The target was a DUF7344 domain-containing protein from Halobacteria, possibly represented by a single domain. Its binding site comprised acidic and hydrophobic helical residues and the proline-containing loop between them.

Target sequence: MKTKPDDSSSGTSTGDLNPTTIFDLLAHDHRRYTLHYLSQKVGAVSLGDLAEQIAIWEADPTYDYYERVLTGLHHTHLPKLAGAGVVCYDVERETVEALDAVDCLTPHLTLTAAADLQ

Starting sequence of the 93-residue minibinder: MSLAERKLKREARFIERMFDRLAFDEDGLLRIDDDDYDRYREAYERIIDGGDYAEAKGDIEDVVASMKKNNDSDNKFSSIVIKMLKDFPEDLQ

Computed backbone of the complex, before any changes:
Amino acid sequence: MKTKPDDSSSGTSTGDLNPTTIFDLLAHDHRRYTLHYLSQKVGAVSLGDLAEQIAIWEADPTYDYYERVLTGLHHTHLPKLAGAGVVCYDVERETVEALDAVDCLTPHLTLTAAADLQ
Amino acid sequence: MSLAERKLKREARFIERMFDRLAFDEDGLLRIDDDDYDRYREAYERIIDGGDYAEAKGDIEDVVASMKKNNDSDNKFSSIVIKMLKDFPEDLQ
């Protein structure tokens, strides 16, 4: 299996997240849920599927809550994660995909998983 | 179709996906009374087909009432499904 060696993102945001930024990204449960969900998936996922899973994890599978989750993801959480370089948020396709920089967050997500994903 | 009706059908489809996802245990057995499940399914089909929303509302209210009477307080599933369904009838009228 061949892989292409060129990567225009080399030497940029990967591994540059300081602890304050990491803590800020993880200070909201919907951002942690997003990262947990992406860790369970390969490639880009739809916002709809993500919001559905968040509603289930929070034991509130109501349509009103689902729409509130979608709104918060679109307007606040995904832009914040994308701005930090940990996800790629494609607004037109309504998809999100983890980027390599998410690896900086994995140890912290592991520590919170038991409380988040009951 | 009106904006309100489009939103209602999106809600109904969401609730149906979540209900089916939550209604069966690990062995594929229904967690609720078979009659409640069937009544929910019939109400859902009436909503999607653009049928009598008032009748569907009554059926779903009856399902919620039945689930509350049969609710095992140690079963988180029943509480979650009741929560999911209890506000839905208000959107049908």

Initially, binder helix 1 lay against target E52, Q53, I56, P61, T62, Y63 and Y66, while binder helix 4 met the target loop at A59, D60 and P61. All structures and outcomes described here came from computational prediction, and none was measured. Each candidate was made from, and compared with, the best design at that point, termed the parent. Mutations always refer to the binder.

## Candidate 1: M84D

M84, in helix 4, rested against target P61. Its replacement with aspartate was predicted to improve binding, and the candidate became the parent. D84 made no persistent target contact, so the contacts did not explain the gain.

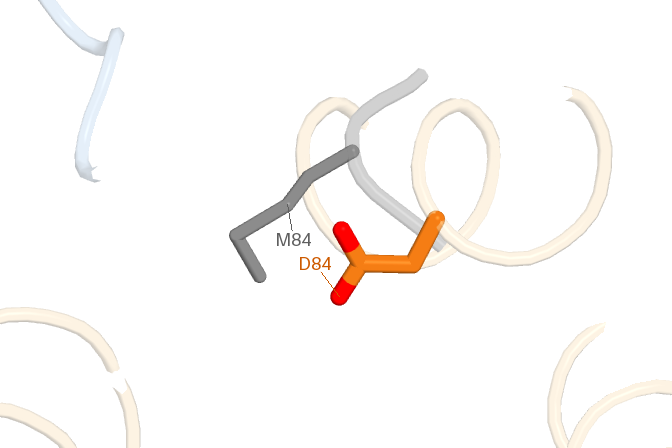
M84D, with the old binder superimposed on the new pose, the old side chain gray and the new one orange; target residues, otherwise blue, are too distant to appear. Here and below, any dashes link polar atoms that lie close in one sampled model; the text counts only contacts that most of the models share.

## Candidate 2: R21V

In helix 1, R21 formed a salt bridge with target E52 and lay against target I56. Valine here was predicted to impair binding severely. No reliable complex emerged, probably because a short, neutral side chain could supply neither the reach nor the charge of arginine.

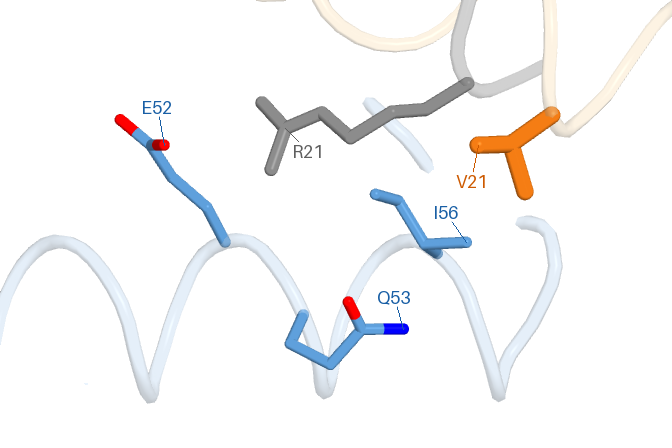
R21V with target E52, Q53 and I56.

## Candidate 3: M18F

This mutation replaced a helix 1 methionine that touched target E52, I56 and P61. It was predicted to be highly damaging, and the binder could not be placed with confidence. A rigid ring may have fitted poorly where flexible methionine could follow the surface.

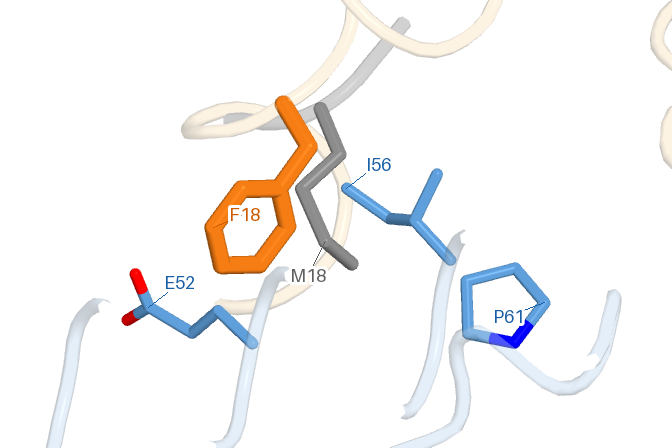
M18F with target E52, I56 and P61.

## Candidate 4: L22A

L22, also in helix 1, contacted target I56 and P61. Truncation to alanine was predicted to impair binding greatly. The binding mode became uncertain, suggesting that a methyl group was too small to cover this hydrophobic patch.

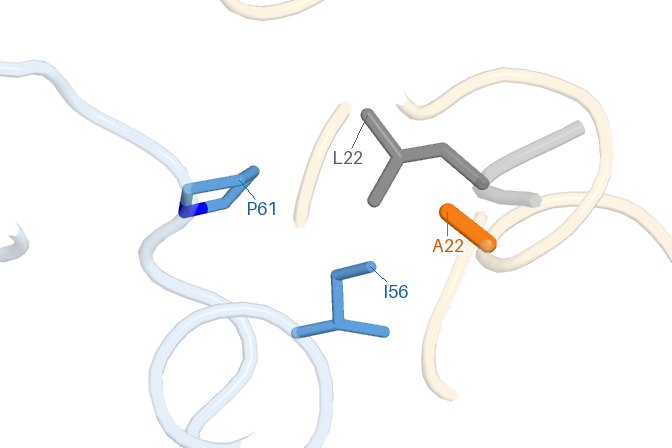
L22A beside target I56 and P61.

## Candidate 5: R10M

R10 of helix 1 lay against target Y63 and formed a salt bridge with target D64. Methionine was predicted to be very damaging and left no dependable pose. It retained a long side chain, so the loss of arginine's charged, hydrogen-bonding tip was a plausible cause.

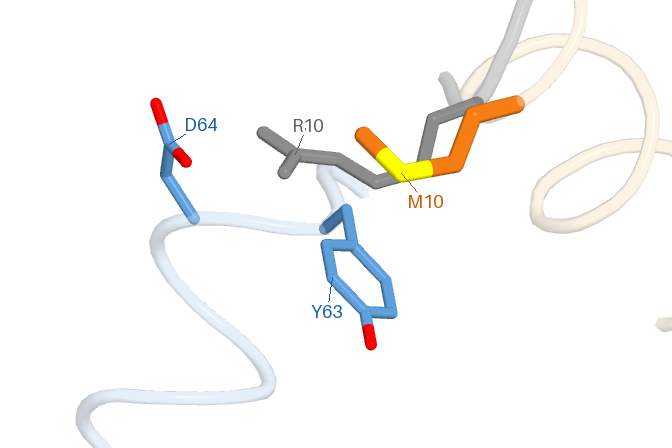
R10M with target Y63 and D64.

## Candidate 6: E11W

The neighbouring E11 touched target T62 and Y63, hydrogen-bonded to the latter's backbone, and sat near the like-charged target D64. Tryptophan was predicted to impair binding sharply, and no convincing complex was obtained. Added bulk and the loss of the carboxylate may have outweighed any relief of repulsion.

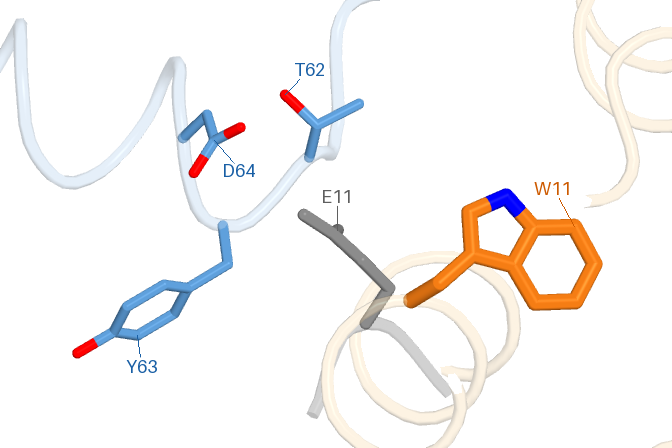
E11W superimposed on the parent's pose, with target T62, Y63 and D64.

## Candidate 7: D25Q/E26W/F77Y/I80A

Of the residues replaced, only I80 in helix 4 consistently touched the target, at P61; D25 in helix 1, E26 in the following loop and F77 in helix 4 did not. The combination was predicted to improve binding substantially and became the parent.

The binder shifted on the target. Y77 hydrogen-bonded to the backbone of target I56 and lay against target I56, A59 and P61, while W26 met target Q53 and A80 still touched target P61. Elsewhere, R10 gained a hydrogen bond to target Y63, K76 reached target A59, and D84 reached target T62. E11 lost both its backbone hydrogen bond and its proximity to target D64. The tyrosine hydroxyl may have anchored a pose for which the smaller A80 made room, although this candidate did not separate the contributions.

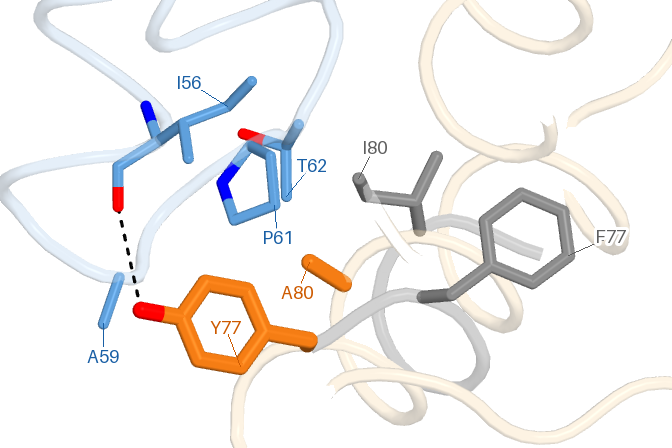
F77Y and I80A, with the old binder superimposed on the new pose, beside target I56, A59, P61 and T62.

## Candidate 8: E11D/W26Q/Y77W/A80Q

In the new parent, E11 touched target Y63, W26 target Q53, and A80 target P61, while Y77 engaged target I56, A59 and P61. Changing them together was predicted to be severely damaging, and the binder's position was unresolved. Loss of the tyrosine hydroxyl and crowding of the target loop were possible causes, but no single mutation could be blamed.

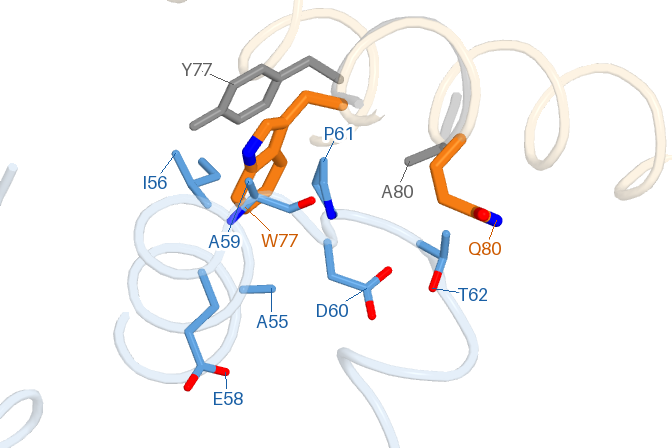
Y77W and A80Q overlaid on the parent's pose, with target residues including I56, A59, P61 and T62.

## Candidate 9: E11D/Y77V

These mutations shortened E11, beside target Y63, and removed the Y77 ring from target I56, A59 and P61. The pair was predicted to impair binding greatly and gave no reliable arrangement. Valine lacked the hydroxyl needed to bond to the target backbone, though E11D may also have been responsible.

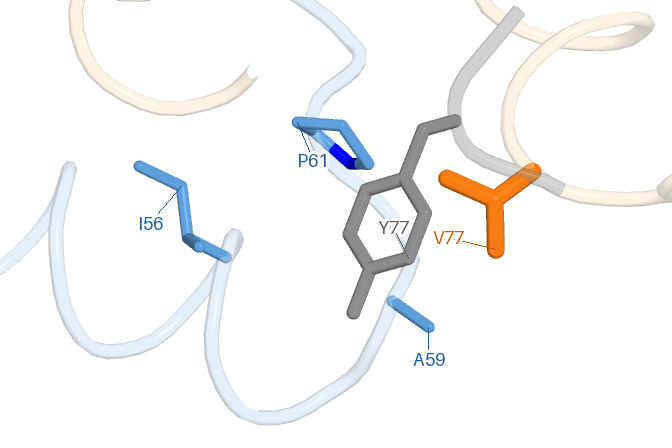
Y77V overlaid on the parent's pose, with target I56, A59 and P61.

## Candidate 10: D49K/P89I

Neither binder D49, in helix 2, nor P89, in helix 4, had a lasting target contact. Their joint replacement was predicted to be advantageous and was carried forward. The new residues also stayed off the target, and binder D87 came near the like-charged target D64, which did not explain the gain. Removing a proline may have steadied helix 4, or a less negative binder may have suited the acidic site.

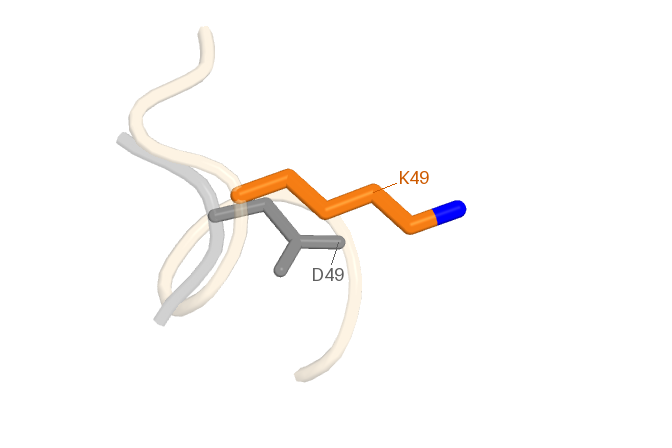
Binder mutation D49K, with no target residue near enough to draw.

## Candidate 11: E11D/G28E

E11 rested on target Y63, whereas the loop residue G28 had no stable target contact. This candidate was predicted to be highly damaging and could not be positioned reliably. Aspartate may have been too short to reach target Y63, or the binder loop may have needed glycine's flexibility.

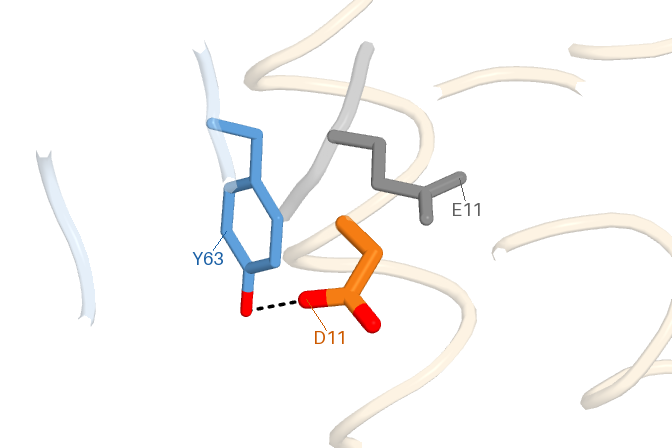
E11D beside target Y63.

## Candidate 12: E55S

E55 lay in helix 3, without persistent target contact. Serine was predicted to be tolerated, leaving binding essentially unchanged, and the parent was retained. S55 likewise did not engage the target, consistent with a position outside the interface.

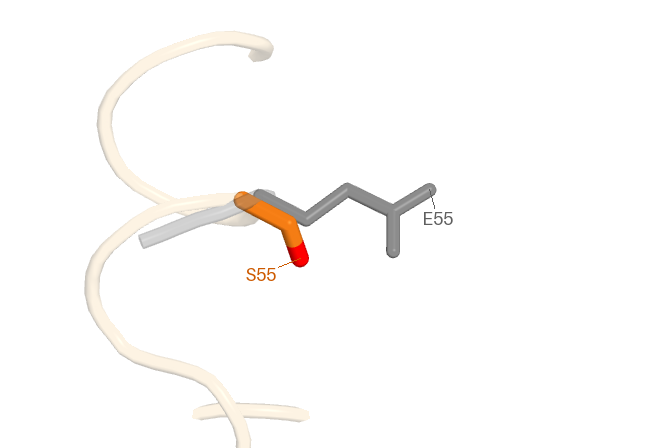
E55S, with no target residue within drawing range.

## Candidate 13: L22I/L85S

L22 covered target I56 and P61, while L85 in helix 4 made no regular target contact. The double mutation was predicted to impair binding and was not kept. I22 no longer held the target, and packing was also lost between R10 and target Y63, F14 and target P61, and R17 and target E52. The β-branched isoleucine may have unsettled helix 1, or serine may have weakened the binder's own fold.

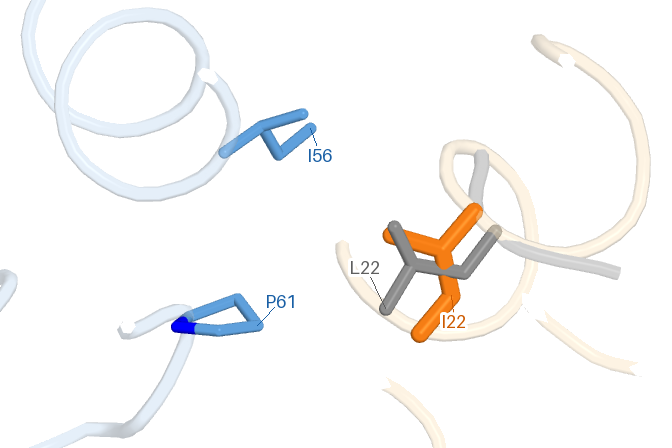
L22I with target I56 and P61.

## Candidate 14: A80I

A80, which touched target P61, was returned to the original isoleucine. The reversion was predicted to be severely damaging, with no well-defined complex. Since isoleucine had been accommodated in the starting design, the need for a small residue probably belonged to the shifted, Y77-containing interface.

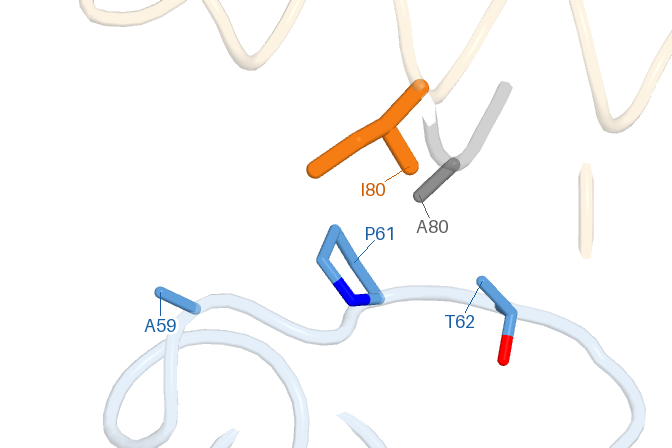
A80I with target A59, P61 and T62.

## Candidate 15: R6A/N70H

R6 in helix 1 and N70 in helix 3 both lacked sustained target contacts. Replacing them was predicted to make little difference to binding, so the parent stood. Neither new residue engaged the target, which probably accounted for the neutral result.

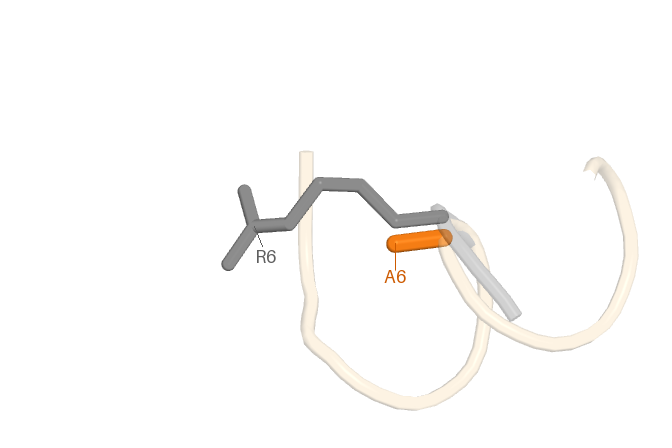
R6A, with no target residue close enough to show.

## Candidate 16: R10F/R21S/W26K/Y77E

R10 hydrogen-bonded to target Y63, R21 engaged target E52, Q53 and I56, and Y77 held target I56 and the adjoining loop. W26 by now only grazed target Q53. Together, the mutations were predicted to impair binding greatly, and no trustworthy pose remained. The likely cause was the combined removal of polar anchors, perhaps worsened by bringing glutamate toward an acidic surface.

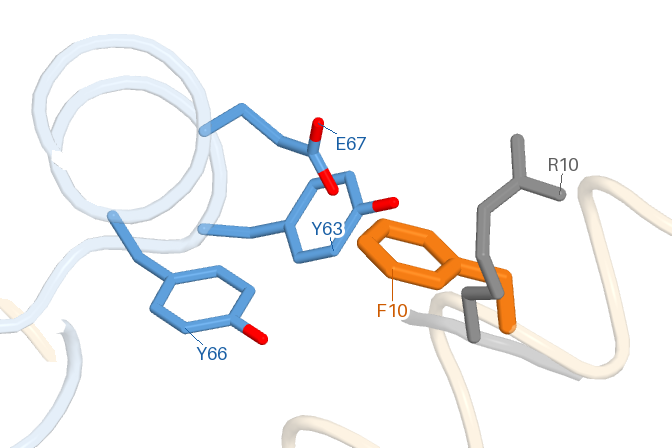
R10F superimposed on the parent's pose, with target Y63, Y66 and E67.

## Candidate 17: E11D/W26Y/D33S/G50D

E11 contacted target Y63 and W26 brushed target Q53, while the loop residues D33 and G50 had no steady partner on the target. This set was predicted to be very damaging, leaving the binding mode undetermined. E11D was again a suspect, although the loop mutations could have disturbed the fold.

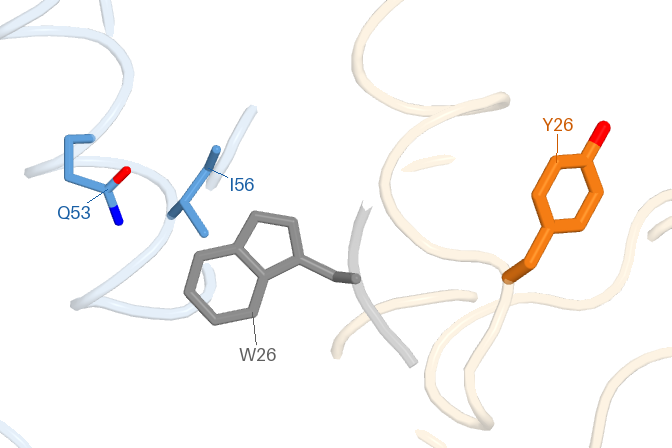
W26Y overlaid on the parent's pose, with target Q53 and I56.

## Candidate 18: E11D/W26F

Shortening of E11, next to target Y63, was here paired with a smaller ring at W26, on the fringe of target Q53. The pair was predicted to impair binding severely and produced no credible complex. Because position 26 had little contact to lose and remained aromatic, E11D was the likelier cause, though it was never tested alone.

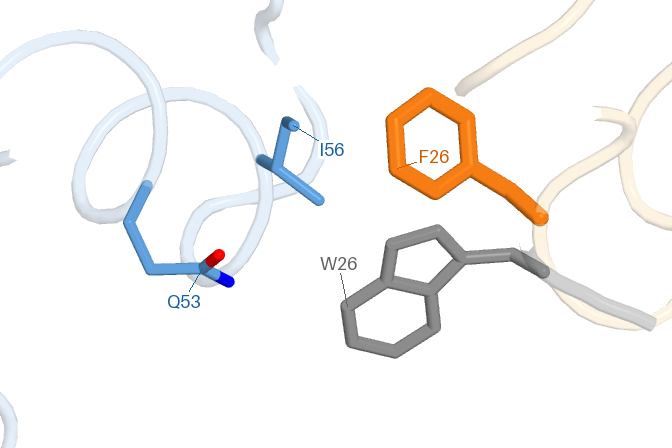
W26F overlaid on the parent's pose, with target Q53 and I56.

## The resulting design and the target's preferences

The best design was candidate 10, which carried D25Q/E26W/D49K/F77Y/I80A/M84D/P89I. These mutations together were predicted to improve binding greatly over the start, and the interface was modelled with confidence.

Final sequence: MSLAERKLKREARFIERMFDRLAFQWDGLLRIDDDDYDRYREAYERIIKGGDYAEAKGDIEDVVASMKKNNDSDNKYSSAVIKDLKDFIEDLQ

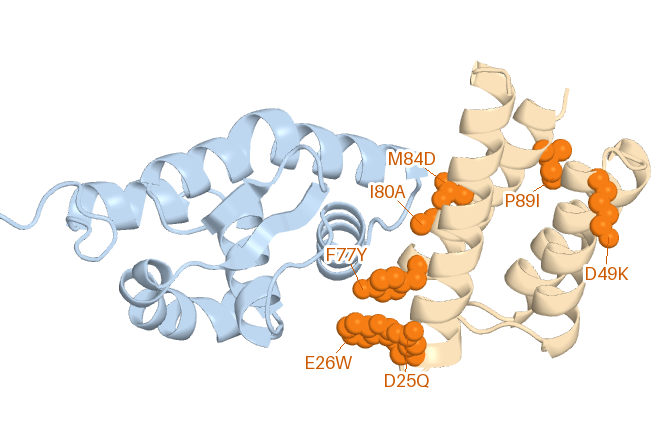
The final complex, with the target pale blue, the binder pale orange and side chains that differ from the start as orange spheres.

The predictions favored a binder helix 1 with a hydrophobic centre flanked by long, charged side chains. Flexible M18 lay on target E52 and I56, and L22 on target I56 and P61. R21 paired with target E52 and hydrogen-bonded to target Q53, while R10 and E11 met target Y63. F14 spanned target E52, P61, T62, Y63 and Y66, and R17 formed salt bridges with target D49 and E52, although neither binder position was varied.

In helix 4, the favored arrangement combined a tyrosine at position 77, bonded to the backbone of target I56, with a small alanine at 80 against target P61. Aspartate was preferred to methionine at 84 and ultimately hydrogen-bonded to the backbone of target Y63. Alongside these, K76 touched target A59 and K83 paired with target D64.

The predictions argued against exchanging R10 or R21 for neutral residues, placing bulky rings at 11 or 18, truncating L22, or enlarging A80 in the final pose. Every candidate containing E11D also fared much worse, making glutamate the safer choice. Binder positions 6, 55 and 70 tolerated the changes tried, whereas positions facing target E52, I56, P61 and Y63 appeared to need side chains closely matched in length, shape and charge.